The target is the N-terminal SAM-like domain of a phage integrase from Geodermatophilus.

Target sequence: MTVAAWSEQWLAAQTGIKPSTRYRYGSLLRTHVLPLWGRYRLADVTHAEVAAWVASLRSKASAPSTVRQAHRVFSLLLELAVRDGRIPAIRPPAFPCRG

Starting nanobody, numbered sequentially along the chain: QVQLVESGGGVVQTGDSLMLSCTVSGHIDEYDFTGWFRQTPRKQREFVAAISSGGSVAIYGNSVKGRFTVSRDNAKNMVYLRMNSLKPEDTAVYFCAVAEGVRPFKIRVEDVKYWGQGTQVTVSS

Modelled complex:
């Protein structure tokens, strides 16, 4: 299963959010997450790769709040993938999630 | 079938700016990256910068981070490399390329599907 395919299932599973929020999550994934991650197998995503991605986002002096939100959405979908047993349990800091 | 044609190379001085253009003909996979490699007389082709098909994600080599900007105009099928604060070390043949991205954010020479013919950039002291 690819990250792109999982992202569709993850979005469909977001039953407690408004349609506009689901659309925004889809937009964040398509614009910022899926270009880098979408074709990769979900099982091949590693802590080191996600950490490198987060570091690259933070190194941009003008990183907009949209990029921060995309990182949050990706973390939420990976956390569900861990809970569903689709990827090995990775210690929570590997997929930093901010409230 | 994809064709890549570079333009905008030339001779400039240290500290100058220069913009390279790549005209892209044909269909690019939605997950492929289009960008730039360079080759100096001493070395293999070095990754410079690449941008996603939608234009939303850019990847930079460490030696050019902060000085170079890759961008694209999908309406014109163009990919650009703006090079600022040029140094003699930036002297190279610059190639437009289409490649599969590799994790984490690594574009490798062996993953390039299509190459352009190259354009010379020379930075004088």
């Amino acid at each position: 299963m690819t990250v792109a395919a999982w992202s569709e299932q993850w979005l469909a599973a977001q039953t407690g959010i408004k349609p506009s929020t689901r659309y925004r999550y889809g937009s964040l994934l398509r614009t910022h997450v899926l270009p880098l991650w979408g074709r990769y197998r979900l099982a091949d995503v590693t802590h080191a790769e996600v950490a490198a991605w987060v570091a690259s986002l933070r190194s941009k002096a003008s990183a907009p709040s949209t990029v921060r939100q995309a990182h949050r959405v990706f973390s939420l979908l990976l956390e569900l993938a861990v809970r569903d047993g689709r990827i090995p349990a990775i210690r929570p800091p590997a997929f930093p999630c901010r409230g | 079938q994809v064709q890549l044609v570079e333009s905008g190379g030339g001779v400039v001085q240290t500290g100058d700016s220069l913009m390279l253009s790549c005209t892209v003909s044909g269909h690019i996979d939605e997950y492929d990256f289009t960008g730039w490699f360079r080759q100096t007389p001493r070395k293999q082709r070095e990754f410079v910068a690449a941008i996603s098909s939608g234009g939303s994600v850019a990847i930079y080599g460490n030696s050019v981070k902060g000085r170079f900007t890759v961008s694209r105009d999908n309406a014109k099928n163009m990919v650009y490399l703006r090079m600022n604060s040029l140094k003699p070390e930036d002297t190279a043949v610059y190639f437009c390329a289409v490649a599969e991205g590799v994790r984490p954010f690594k574009i490798r020479v062996e993953d390039v599907k299509y190459w352009g013919q190259g354009t010379q950039v020379t930075v004088s002291s």

Every structure and binding effect described here is predicted by computation rather than measured.

## Leucine at 105

The binder's Phe105, in CDR3, rests on the target's Leu36, Ala52, Trp53 and Ser56. Does F105L reduce predicted affinity? No, it stays about level. The smaller leucine keeps only Leu36 and Trp53, and contacts elsewhere shift both ways, perhaps evening out. The starting design remains the running best.

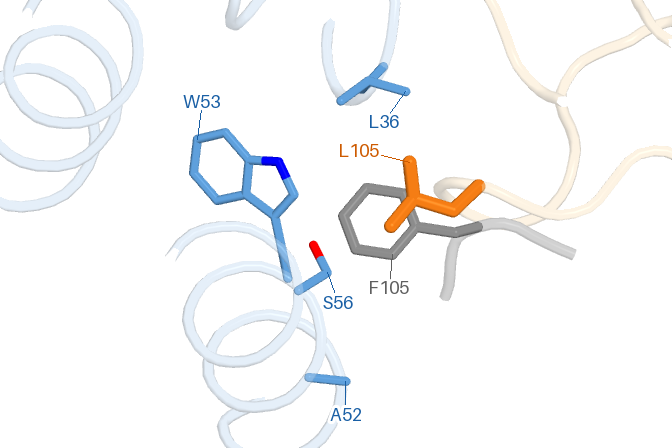
F105L beside the target's Leu36, Ala52, Trp53 and Ser56, with the old side chain gray, the new one orange and target residues blue. Throughout, dashed lines are the polar contacts of just the one model drawn; the text goes by what most predictions agree on, which may be fewer bonds.

## Tyrosine at 101

Gly101, also in CDR3, makes backbone hydrogen bonds to the target's Arg39 and Tyr40. Does G101Y improve or worsen predicted binding? It improves it. Tyrosine keeps both bonds and settles against the target's Leu36 and Tyr40, probably covering surface that glycine leaves bare. This candidate becomes the running best.

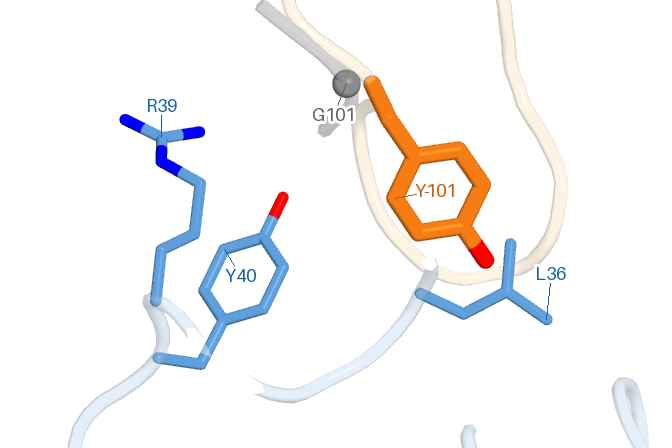
G101Y with the target's Leu36, Arg39 and Tyr40.

## Leucine at 31

In CDR1, Tyr31 lies against the target's Leu34, Gly38 and Arg39. Does Y31L improve modelled binding? No, it makes it far worse, with no reliable pose. Leucine may be a poor substitute for a broad ring with a polar tip.

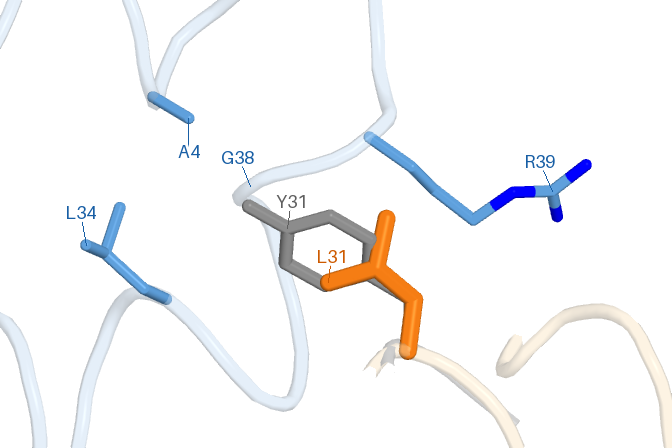
Y31L overlaid on the earlier pose, near the target's Leu34, Gly38 and Arg39.

## Asparagine at 103

CDR3's Arg103 touches the target's Trp37, hydrogen-bonds with Tyr40 and Asp44, and forms a salt bridge with Glu49. Can R103N be regarded as beneficial? No, it is predicted to be highly detrimental, leaving the binder's placement uncertain. Short, neutral asparagine likely lacks the reach and charge for this acidic patch.

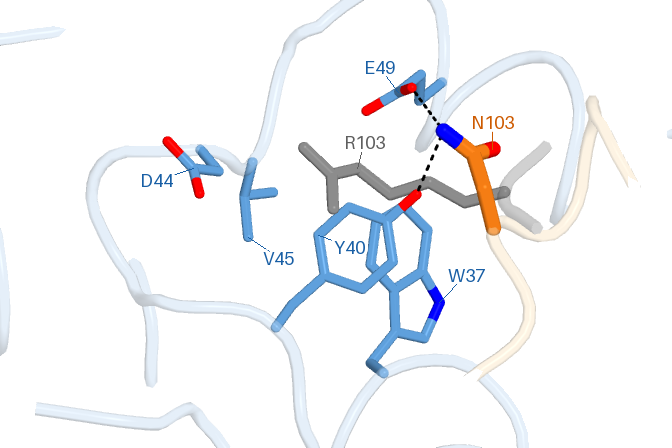
R103N with the target's Trp37, Tyr40, Asp44 and Glu49.

## Tryptophan at 31, phenylalanine at 101

Tyr31 contacts the target's Leu34, Gly38 and Arg39, while Tyr101 leans on its Leu36 and Tyr40. Do Y31W and Y101F reduce predicted affinity? Yes, sharply, and no trustworthy pose emerges. Both positions stay aromatic, so rings alone seem insufficient, though either mutation could be responsible.

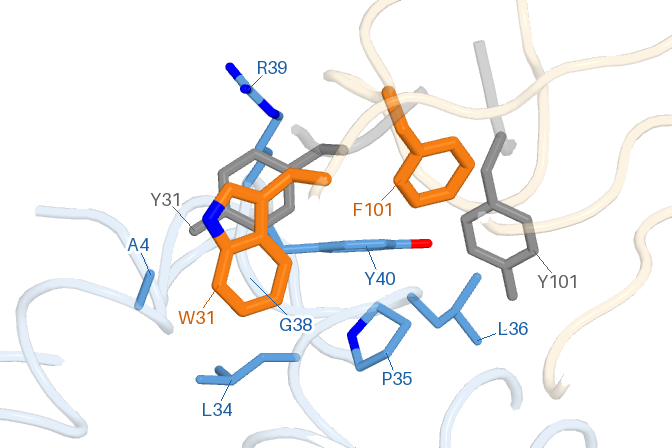
Y31W and Y101F with the target's Leu34, Leu36, Arg39 and Tyr40.

## Isoleucine at 31, glutamine at 100

Tyr31 and CDR3's Glu100 both meet the target's Arg39, the glutamate through a salt bridge. Do Y31I and E100Q help or hurt modelled binding? They hurt it badly, and the complex is unresolved. Losing the ring, the charge or both could explain it.

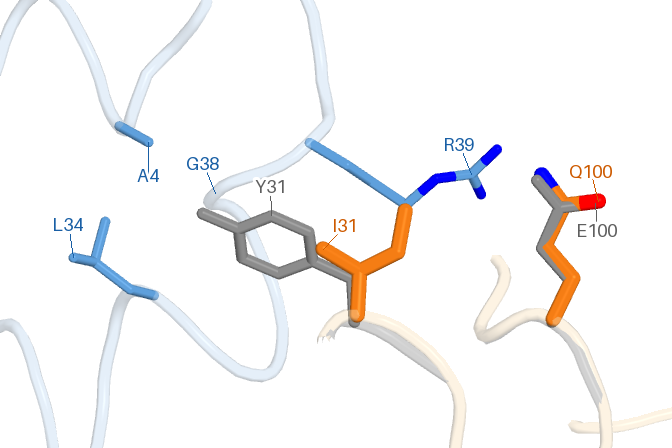
Y31I and E100Q overlaid on the earlier pose, near the target's Leu34, Gly38 and Arg39.

## Asparagine at 31, threonine at 101

These two binder tyrosines cover the target's Leu34 and Leu36, respectively. Do Y31N and Y101T improve predicted binding? No, it becomes much worse, without a dependable pose. Small polar side chains plausibly leave those greasy leucines exposed.

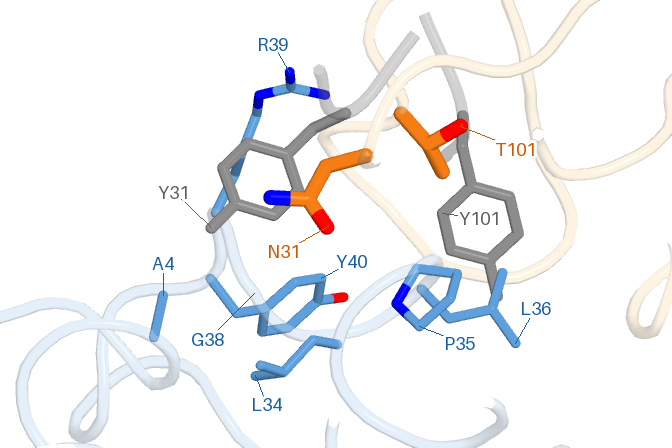
Y31N and Y101T with the target's Leu34, Leu36, Arg39 and Tyr40.

## Tyrosine at 33, tryptophan at 57

CDR1's Phe33 touches the target's Leu36, and CDR2's Val57 sits on its Pro35 and Leu36. Are F33Y and V57W beneficial? No, the prediction is strongly unfavorable and gives no clear pose. The larger side chains may crowd this patch, but their effects cannot be separated.

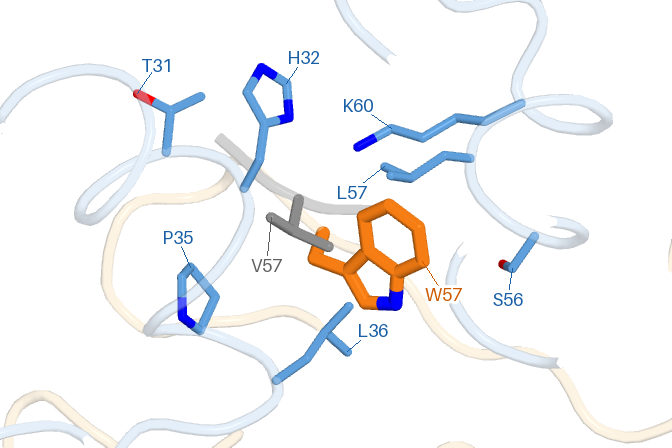
V57W with the target's Thr31, His32, Pro35 and Leu36.

## Methionine at 101

Tyr101 packs against the target's Leu36 and Tyr40, with backbone bonds to Arg39 and Tyr40. Does Y101M reduce expected affinity? Yes, greatly. Methionine retains only Leu36, and the binder's Arg103 loses its hydrogen bonds, despite new packing by Phe33 and Pro104. In this pose, the ring may help hold CDR3 in place.

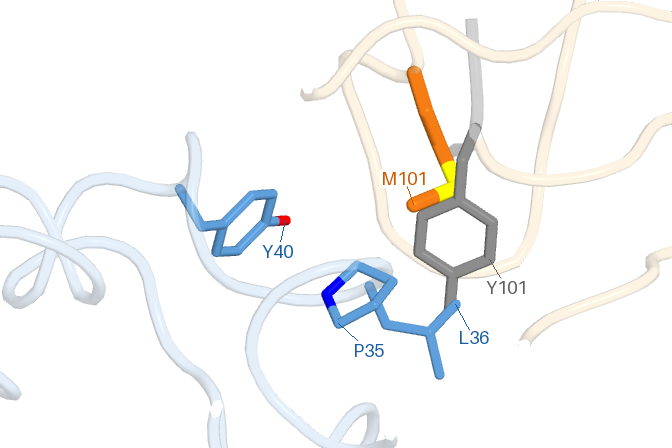
Y101M with the target's Pro35, Leu36 and Tyr40.

## Lysine at 57, methionine at 58

In CDR2, Val57 rests on the target's Pro35 and Leu36, and Ala58 grazes its Lys60. Do V57K and A58M improve or worsen predicted binding? They worsen it considerably, and the binder finds no convincing position. Lysine may be unwelcome on a nonpolar patch near another lysine, though methionine could also contribute.

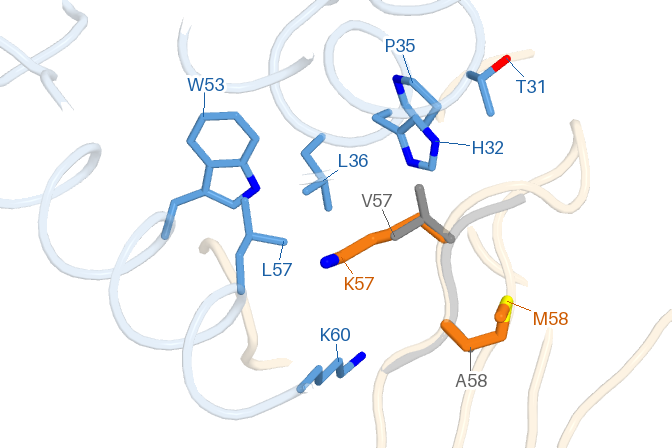
V57K and A58M overlaid on the earlier pose, near the target's Pro35, Leu36 and Lys60.

## Arginine at 52, tyrosine at 56

Also in CDR2, Ser52 brushes the target's Pro35, and Ser56 hydrogen-bonds to the backbone of its Thr31. Do S52R and S56Y improve modelled binding? No, they make it far worse, leaving the pose in doubt. There may be too little room for one or both bulky replacements.

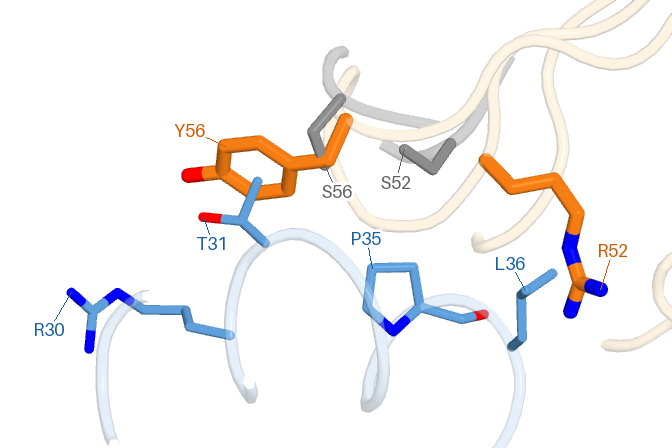
S56Y and S52R overlaid on the earlier pose, near the target's Thr31 and Pro35.

## Leucines at 31 and 100

Tyr31 lies against the target's Arg39, whose charge Glu100 pairs with. Can Y31L with E100L be considered beneficial? No, the pair is predicted to be very damaging, with no credible pose. Y31L already fares that badly alone, so this says little about position 100.

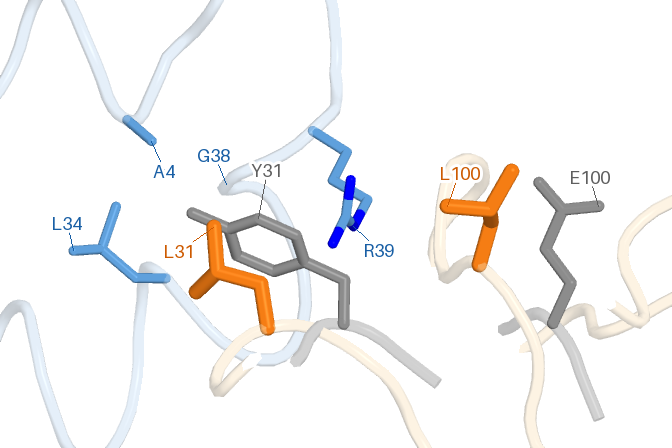
Y31L and E100L with the target's Leu34, Gly38 and Arg39.

## Leucine at 100

Glu100 packs against the target's Arg39 as well as bridging to it. Does E100L alone reduce predicted affinity? Yes, steeply, and the docking becomes unreliable. Leucine can pack but cannot form a salt bridge, which suggests that the charge matters in this pose.

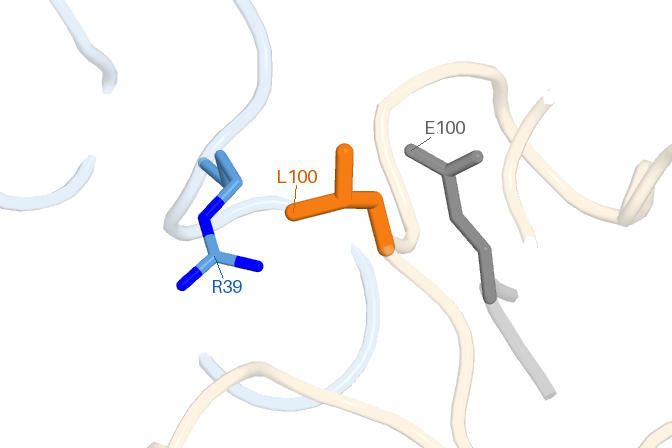
E100L with the target's Arg39.

## Threonine at 103

Arg103 stretches past the target's Trp37 and Tyr40 to Asp44 and Glu49. Does R103T strengthen or weaken modelled binding? It weakens it severely, with no firm placement. As with asparagine, a short, uncharged side chain probably cannot engage the acidic residues.

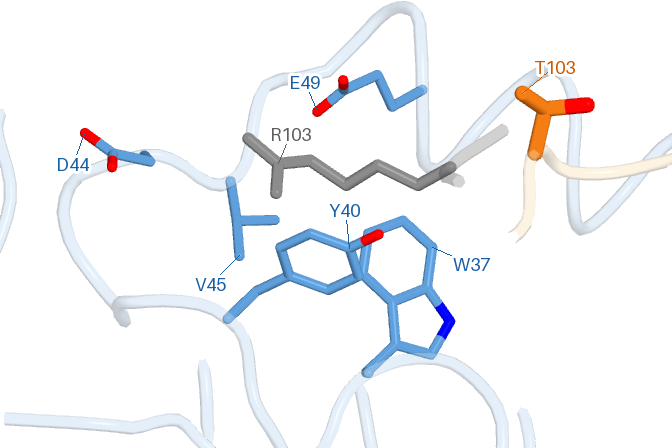
R103T overlaid on the earlier pose, near the target's Trp37, Tyr40, Asp44 and Glu49.

## Phenylalanine at 31, methionine at 102

Tyr31 meets the target's Leu34, Gly38 and Arg39, while CDR3's Val102 just skims its Tyr40. Do Y31F and V102M improve predicted binding? No, it falls a long way, and no pose is convincing. The missing hydroxyl or the longer methionine might be responsible, but the known contacts do not settle it.

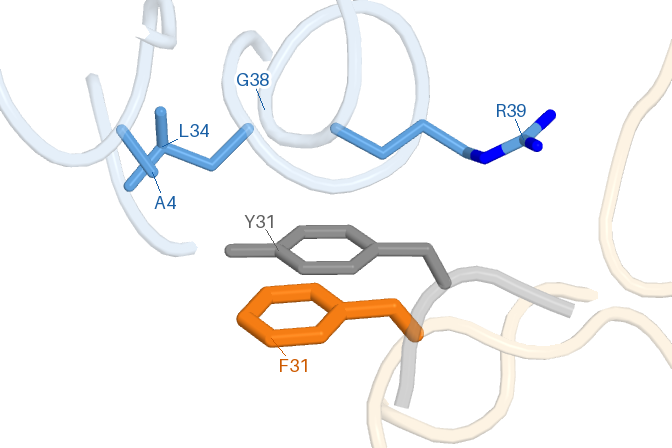
Y31F overlaid on the earlier pose, near the target's Leu34, Gly38 and Arg39.

## Glutamine at 31, isoleucine at 56

Tyr31 sits by the target's Leu34, and the binder's Ser56 bonds to the target's Thr31 backbone. Are Y31Q and S56I beneficial? No, they are computed to be highly detrimental, leaving the arrangement uncertain. One removes a ring and the other a hydrogen-bonding hydroxyl, and either loss could matter.

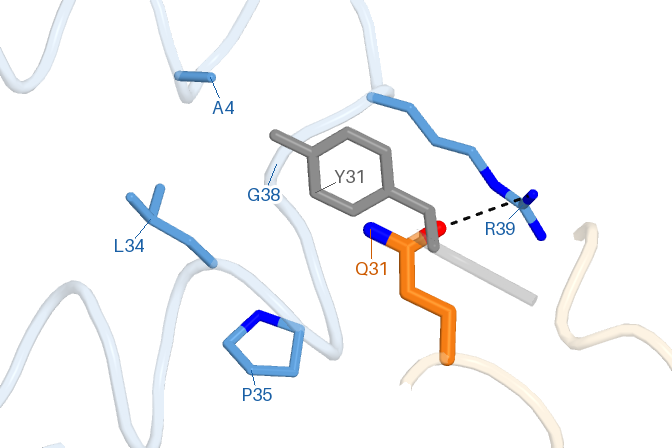
Y31Q with the target's Leu34, Gly38 and Arg39.

## Leucine at 101, aspartate at 104

In CDR3, Tyr101 lies on the target's Leu36 and Tyr40, and Pro104 touches its Ala52. Do Y101L and P104D reduce predicted affinity? No, they raise it greatly, and this candidate becomes the running best.

The pose shifts. Leu101 now packs against the target's Arg41, and Asp104 makes backbone hydrogen bonds with its Tyr40 and Glu49, despite sharing Glu49's negative charge. The binder's Val102 gains packing on Tyr40 and a backbone-to-backbone bond with Arg39. Its Tyr31 trades the target's Gly38 for Ala4, while its Ser56 lets go of Thr31.

Replacing proline frees a backbone NH and loosens the loop, which may let CDR3 settle differently. Neither mutation is tested alone, so the credit belongs to the pair.

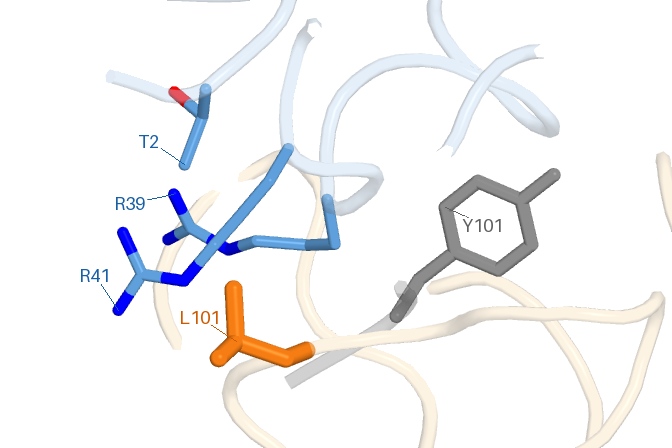
Y101L near the target's Thr2, Arg39 and Arg41, with the old binder overlaid on the new pose.

## Arginine at 101

In the new running best, Leu101 rests against the target's Arg41. Does L101R improve or worsen modelled binding? It worsens it drastically, and no reliable pose remains. A positive charge beside the target's Arg39 and Arg41 is probably repelled.

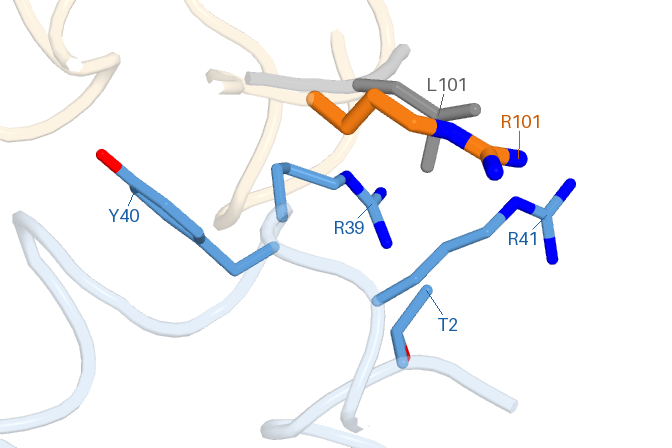
L101R overlaid on the earlier pose, near the target's Arg39, Tyr40 and Arg41.

## Tryptophan at 32, phenylalanine at 57

CDR1's Asp32 forms a salt bridge with the target's Arg39, and Val57 still sits on its Pro35 and Leu36. Do D32W and V57F improve predicted binding? No, they make it much worse, with the binder's position unclear. The lost charge pair, the added bulk or both may be at fault.

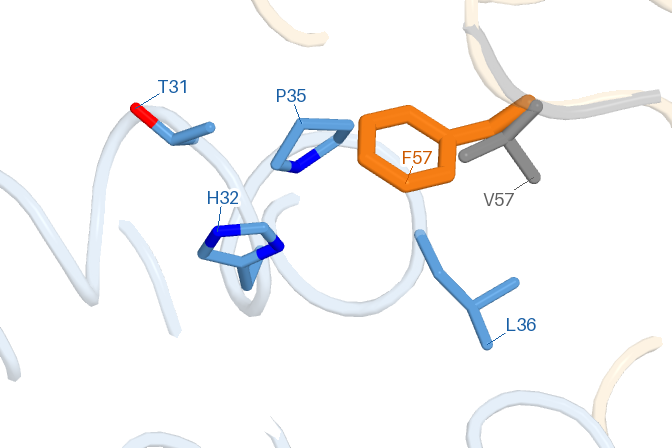
V57F overlaid on the earlier pose, near the target's Pro35 and Leu36.

## What the predictions favor

The best design overall carries G101L and P104D relative to the start. Its predicted binding is far better, and its modelled interface is moderately confident.

Its sequence: QVQLVESGGGVVQTGDSLMLSCTVSGHIDEYDFTGWFRQTPRKQREFVAAISSGGSVAIYGNSVKGRFTVSRDNAKNMVYLRMNSLKPEDTAVYFCAVAELVRDFKIRVEDVKYWGQGTQVTVSS

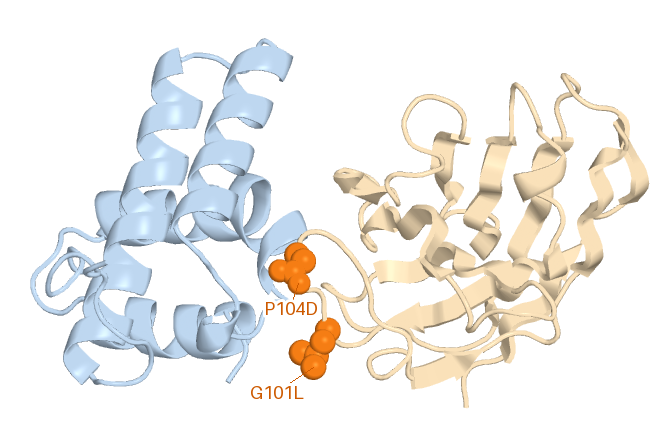
The whole final complex, with the target pale blue, the binder pale orange and the changed side chains as orange spheres.

The predictions favor a CDR3 that hydrogen-bonds along the target's Arg39 and Tyr40. The best loop pairs Leu101, against the target's Arg41, with Asp104. Position 101 seems to depend on the pose, since tyrosine serves well in the earlier one. Phe105 covers the target's Leu36, Trp37 and Ala52, although leucine is tolerated there in the starting design.

Complementary charges also appear important. The target's Arg39 draws acidic partners, first the binder's Glu100 and, in the best design, Asp29 and Asp32. Position 103 favors a long, positive arginine, which pairs with the target's Glu49 in the earlier pose and Asp44 in the later one.

Outside CDR3, the models favor Tyr31 against the target's Leu34 and a compact, nonpolar Val57 on its Pro35 and Leu36. Every candidate that changes either fares far worse, though only Y31L is tested alone. The predictions argue against bulkier CDR2 side chains, short neutral residues at 103, removing acidic partners of Arg39, and a positive charge at 101.